Engineer: The target is a DUF1284 domain-containing protein from the PVC group, possibly just one domain: MISIKPHHFVDIVTALGEGRSDPEPHPYGHAVHTVTRQILADPDVKLRMEFGADDICSPCCHNVDGLCDDTIDISFRPQAPESKREYNLLLDQRWAERLDIEEGDVLTAREFCRRIRDRAGDITDIYRETPTDRTAARQSKLEKGVAEFLDQDR

The starting design is a 64-residue minibinder: SIVLTPRERFLNPKLRAFLAAIREQHPNASQEEIASLAVGAMDEDDRDDARALYEKLLAAGAVQ

The two are predicted to dock like this:
Amino acid sequence: MISIKPHHFVDIVTALGEGRSDPEPHPYGHAVHTVTRQILADPDVKLRMEFGADDICSPCCHNVDGLCDDTIDISFRPQAPESKREYNLLLDQRWAERLDIEEGDVLTAREFCRRIRDRAGDITDIYRETPTDRTAARQSKLEKGVAEFLDQDR
Amino acid sequence: SIVLTPRERFLNPKLRAFLAAIREQHPNASQEEIASLAVGAMDEDDRDDARALYEKLLAAGAVQ
Repeated sequence: MISIKPHHFVDIVTALGEGRSDPEPHPYGHAVHTVTRQILADPDVKLRMEFGADDICSPCCHNVDGLCDDTIDISFRPQAPESKREYNLLLDQRWAERLDIEEGDVLTAREFCRRIRDRAGDITDIYRETPTDRTAARQSKLEKGVAEFLDQDR
Repeated sequence: SIVLTPRERFLNPKLRAFLAAIREQHPNASQEEIASLAVGAMDEDDRDDARALYEKLLAAGAVQ
């Protein structure tokens, strides 16, 4: 079972749609590469929904006492908080609301991805601080990644 | 000299740090392999702009 933030799973699938299915170990030491490998190898792996530091964050150098100390670029999204932790929580809450998920819920990666396919719709309001042309590009990659992930059964 | 936008000024130190860390870990990798790994290390929101910044720096002789 993998503890994972909703937006972390969405980003893994988006990266898959971008052609990035095998990331290398990250300079920050976080576990994106190992969690990506587990999810893509077994779509039936169980995910526990986490809004705090998850299994990806656990070994990260920016995870200081369970809190991310990193920042995001707000030069193109000035209404977003500069704190990565605050911004990620907003995204996780918005994704959870859209996908009918509560913190602590357990679902398989396949089930999560099916909810994205069925419920995400237009993601503009989830990324409302970001210019719509950038979000449209993200949506295209996400849709491709969802299709590729769910097509593994065939 | 190269003029960087505010977006590029945010990305530049992260991109350069990732290029350096990955080069140290992969001493036999080609420069393009290192660049692809460094861009892939950026957050999802940043990857396309980081690739564009790398290409801009490369064309100007500002990266190896």

How does it sit?

Analyst: Every structure and outcome here is computed; none is measured. On the binder's first helix, R7 and F10 meet the target loop around D73, while F18 lies against the target's H26, P27 and Y28. The second helix touches target E24 and H26. The third, largely acidic where it faces the target, forms salt bridges with the target's R77, R134, R138 and K141.

Engineer: Tell me if E44Y compromises binding.

Analyst: It doesn't; predicted binding strengthens. The glutamate, on the third helix, touches target T14 but sits near the similarly charged E18. Tyrosine rests against the target's T14, E18, R138 and K141, hydrogen bonding to K141 and the R138 backbone. Less repulsion and fuller packing probably outweigh binder D48 losing its salt bridge to K141. This becomes the current lead.

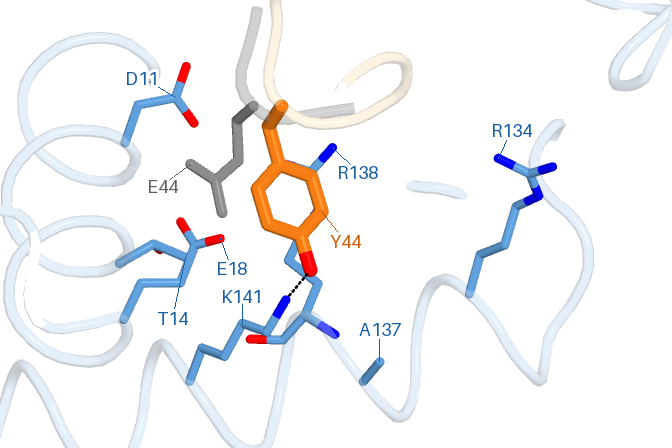
E44Y, with the old side chain gray, the new one orange, and target residues including T14, E18, R138 and K141 blue. Only one of the repeated predictions is pictured each time, with dashes for its possible hydrogen bonds; the text follows the consensus of the predictions, so the two can differ.

Engineer: Relative to that lead, is the variant with F10W and L37K tighter or looser?

Analyst: Tighter, as modelled. Tryptophan covers the same target residues as phenylalanine, I72 and D73, with a broader ring. On the second helix, lysine keeps leucine's contact with target E24 and adds a salt bridge to it. Binder S36 gains a backbone hydrogen bond to target R20, while binder K14 loses its pairing with target D70. Neither swap can take sole credit, and both carry forward.

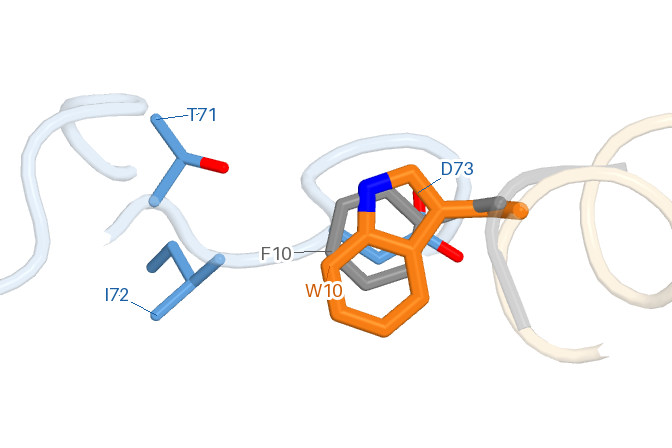
F10W beside target T71, I72 and D73.

Engineer: Is the interaction likely to be reinforced by D45R?

Analyst: No, it is predicted to be badly undermined. This third-helix aspartate pairs with the target's R77 and R138. Arginine reaches target Y87 and N88, but puts a positive charge beside both former partners, presumably turning attraction into repulsion. D45 stays.

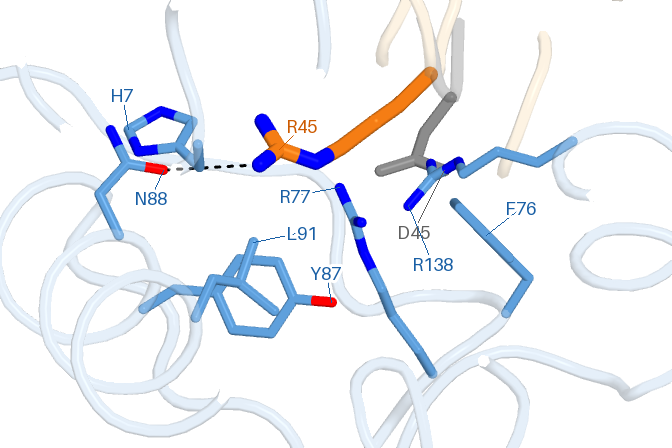
D45R among target R77, Y87, N88 and R138.

Engineer: Where does W10K land relative to the current lead?

Analyst: Below it in predicted affinity. Lysine still touches target D73 but gives up I72. A thin, charged chain probably covers that hydrophobic residue less well than an aromatic ring, so W10 remains.

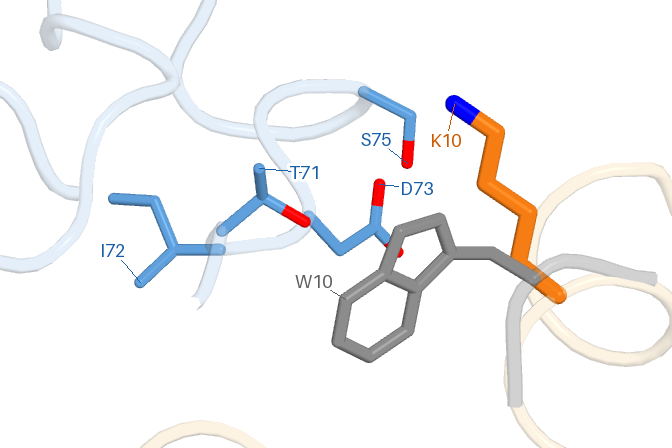
W10K with target I72, D73 and S75.

Engineer: Does R7K compromise binding?

Analyst: Yes, severely, in the prediction. Lysine preserves the salt bridge to target D73 and avoids the like charge of target R134, yet loses contact with F76. Charge alone seems insufficient: arginine's longer reach and flat end may suit that target ring.

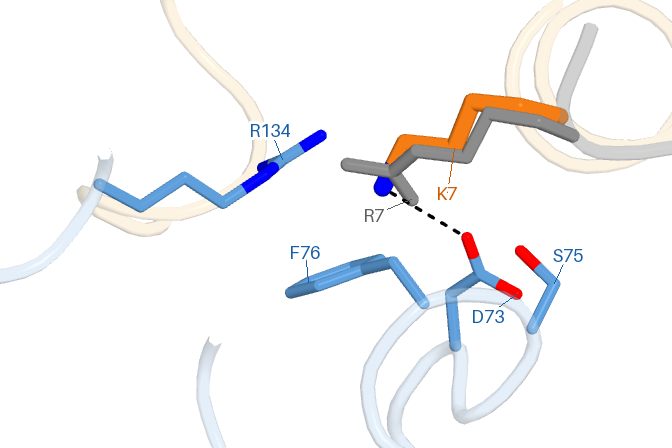
R7K near target D73, F76 and R134.

Engineer: Do D43W and D48Y together make a tighter or a looser binder?

Analyst: A looser one is expected. In the loop before the third helix, tryptophan trades a salt bridge with target K84 for contact with target H8, D11, H30, V32 and I56. Binder D48 only grazes target K141, whereas tyrosine leans on R134 and A137. Meanwhile, binder F18 loses target Y28, and binder A41 loses its hydrogen bond to target H26. The added bulk may disturb the fit, though the swaps can't be judged separately. Neither is kept.

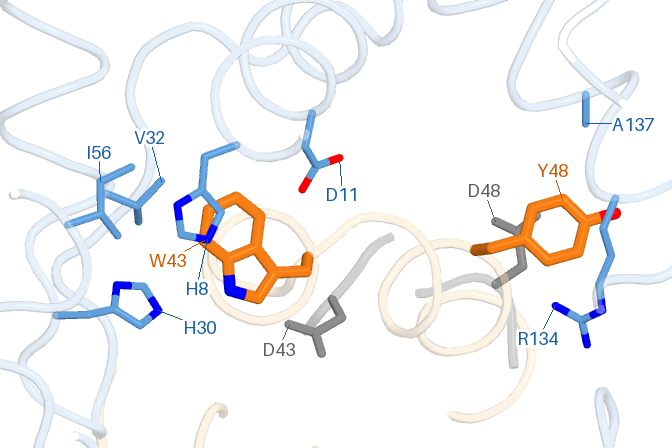
D43W and D48Y with target H8, D11, H30, V32, I56, R134 and A137.

Engineer: Would Y44W reinforce the interaction?

Analyst: No, the modelled interaction weakens. Tryptophan touches the target's T14, A137 and R138, but lacks tyrosine's hydrogen bonds and its contacts with E18 and K141. That suggests tyrosine's shape and hydroxyl matter beyond simply being aromatic.

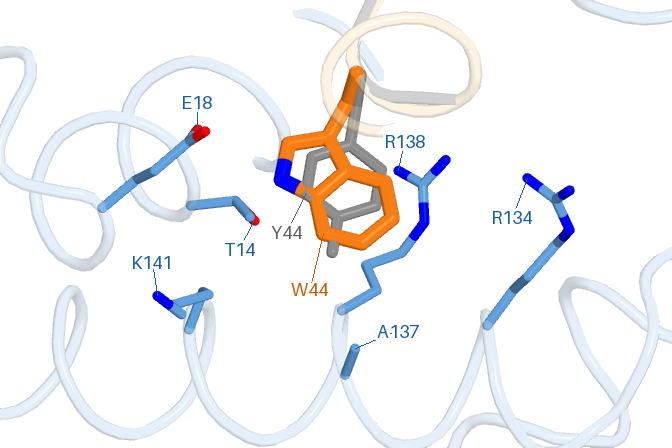
Y44W amid target T14, E18, A137, R138 and K141.

Engineer: Where does R7K combined with F18I land?

Analyst: Below the current lead in computed binding. Lysine touches target D73, now without the salt bridge, and again misses F76. Isoleucine, also on the first helix, holds target H26 and P27 but loses Y28. The drop is milder than with R7K alone. Binder W10 and K14 make new polar contacts, but it is unclear whether these account for the difference.

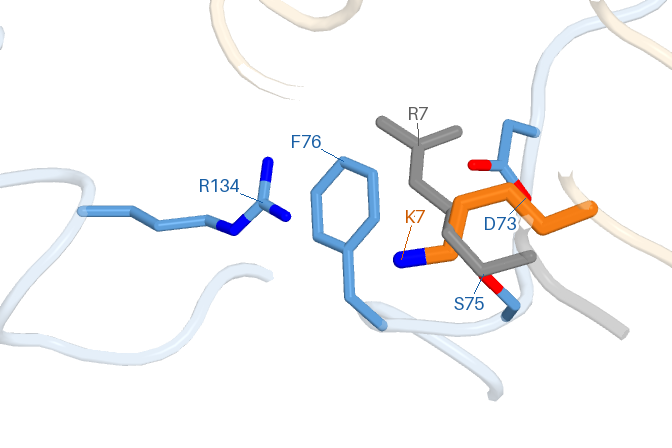
The R7K swap of this pair, beside target D73, F76 and R134.

Engineer: Tell me whether R7L compromises binding.

Analyst: Yes, predicted binding falls sharply. Leucine still meets target D73, but cannot pair with its charge and doesn't reach F76. It appears to fill neither of arginine's roles.

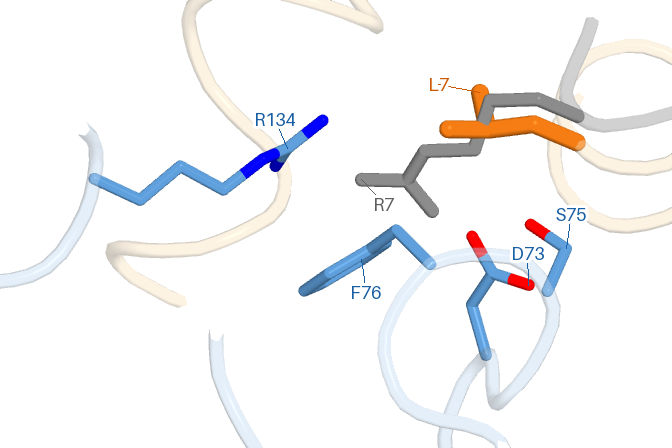
R7L with target D73, S75 and F76.

Engineer: Is the variant with Y44Q and D49Q tighter or looser?

Analyst: Looser, by prediction. Binder Q44 touches and hydrogen bonds to target R138, without tyrosine's contacts to target T14, E18 and K141. Further along the third helix, Q49 replaces a salt bridge to target R134 with a hydrogen bond. Either could contribute, and both are dropped.

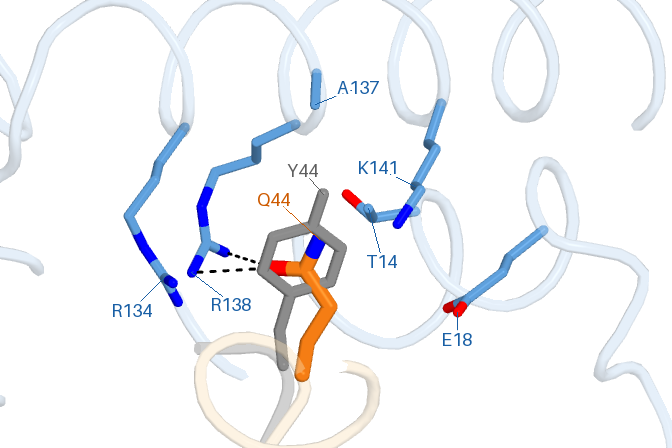
Y44Q among target T14, E18, R138 and K141.

Engineer: Is R7Y likely to reinforce the interaction?

Analyst: No, it is expected to undermine it, though less than lysine or leucine alone. Tyrosine loses the salt bridge but stays against both target D73 and F76. Keeping the ring contact may cushion the loss.

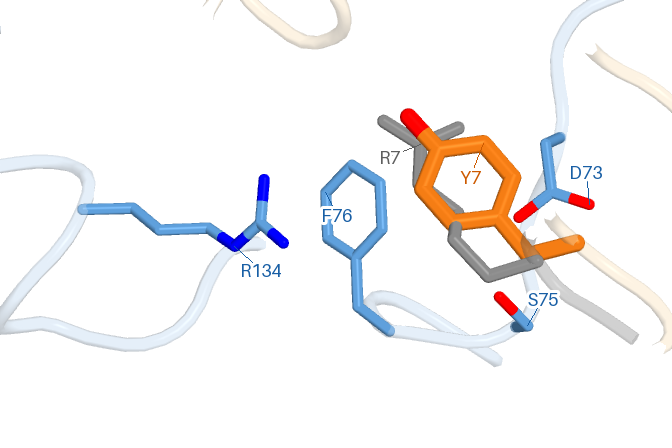
R7Y next to target D73 and F76.

Engineer: Where do K37N and D45K put the design?

Analyst: Far below the current lead in predicted binding. The lead pairs binder K37 with target E24, and binder D45 with target R77 and R138. This variant cannot be placed reliably, so its contacts are unknown. Repulsion at 45 would fit the D45R result, but K37N may also contribute.

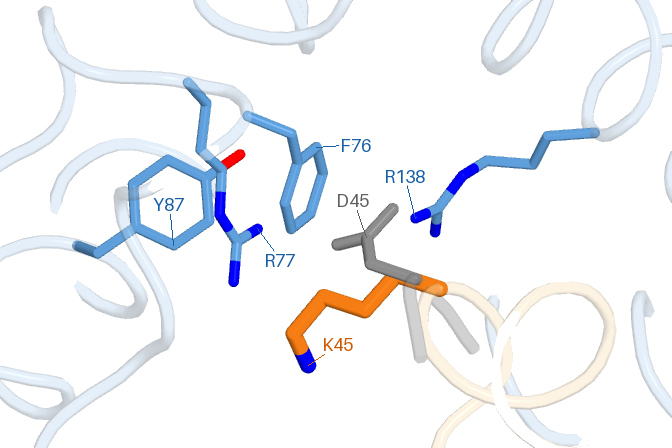
D45K with target F76, R77, Y87 and R138.

Engineer: Does S36A compromise binding?

Analyst: No, predicted binding is about unchanged. The second-helix serine has a backbone hydrogen bond with target R20, whereas alanine only brushes that residue. The bond seems to add little. The current lead keeps serine.

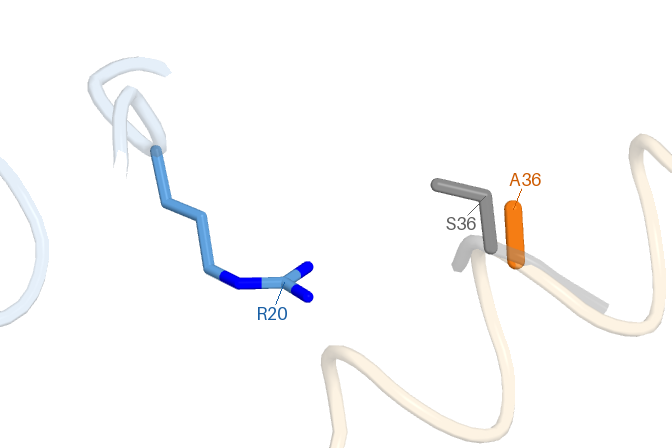
S36A beside target R20.

Engineer: Does A21I make it tighter or looser?

Analyst: Looser, as computed. On the first helix, both alanine and isoleucine rest against target P27, so the contacts don't explain the decline. Alanine stays.

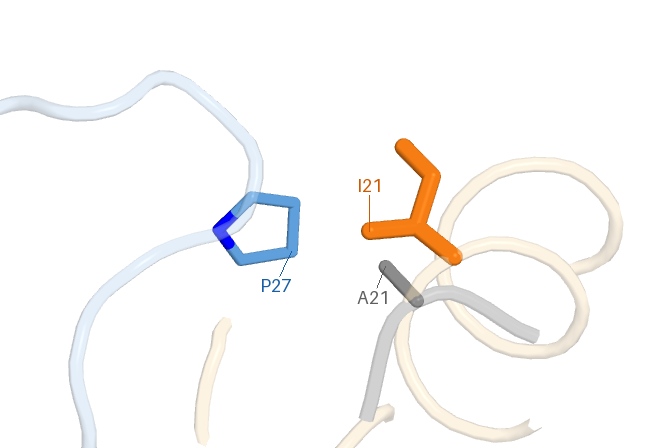
A21I beside target P27.

Engineer: Would R7Q reinforce the interaction?

Analyst: No, a large loss is predicted. Glutamine hydrogen bonds to target D73 and touches S75, but forfeits the salt bridge and F76. Binder W10 and K14 gain polar contacts with target T71, Y28 and D70, apparently too little to compensate. The same gains appear with R7K plus F18I, so they are a doubtful explanation for that milder drop.

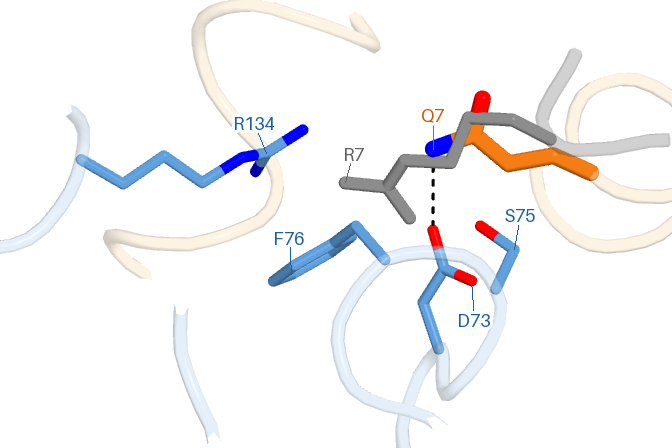
R7Q near target D73, S75 and F76.

Engineer: Where does A41L land?

Analyst: Above the current lead in predicted affinity, and it is kept. This second-helix position retains its backbone hydrogen bond to target H26, while the larger side chain settles against target E24, H26 and P27. Binder I22 also meets E24, as binder A21 leaves P27. Fuller coverage of that loop probably explains the gain.

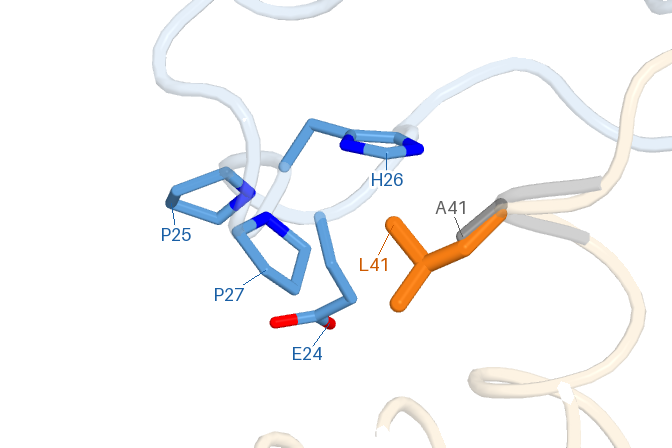
A41L against target E24, P25, H26 and P27.

Engineer: Which design is best overall?

Analyst: The one carrying F10W, L37K, A41L and E44Y. It has a confidently modelled interface and is predicted to bind far better than the start: SIVLTPRERWLNPKLRAFLAAIREQHPNASQEEIASKAVGLMDYDDRDDARALYEKLLAAGAVQ

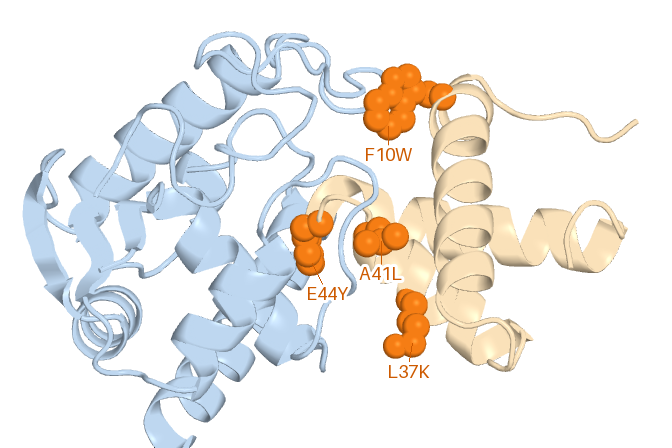
The final complex, with the target pale blue, the binder pale orange, and side chains that differ from the start as orange spheres.

Engineer: What does this target want from a binder?

Analyst: On the first helix, the predictions favor arginine at 7, engaging target D73 and F76, and an aromatic ring at 10 over target I72. The target loop from E24 to Y28 suits binder F18, a small A21 and a larger L41, with K37 offering a complementary charge.

On the third helix, they favor tyrosine at 44 against target T14, E18 and R138, and aspartate at 45 between target R77 and R138. Binder D43 and D49 keep salt bridges to target K84 and R134, though their individual worth is uncertain. Position 36 tolerates alanine.

The predictions argue against replacing R7, putting positive charge at 45 or lysine at 10, and adding bulk at the expense of existing polar contacts.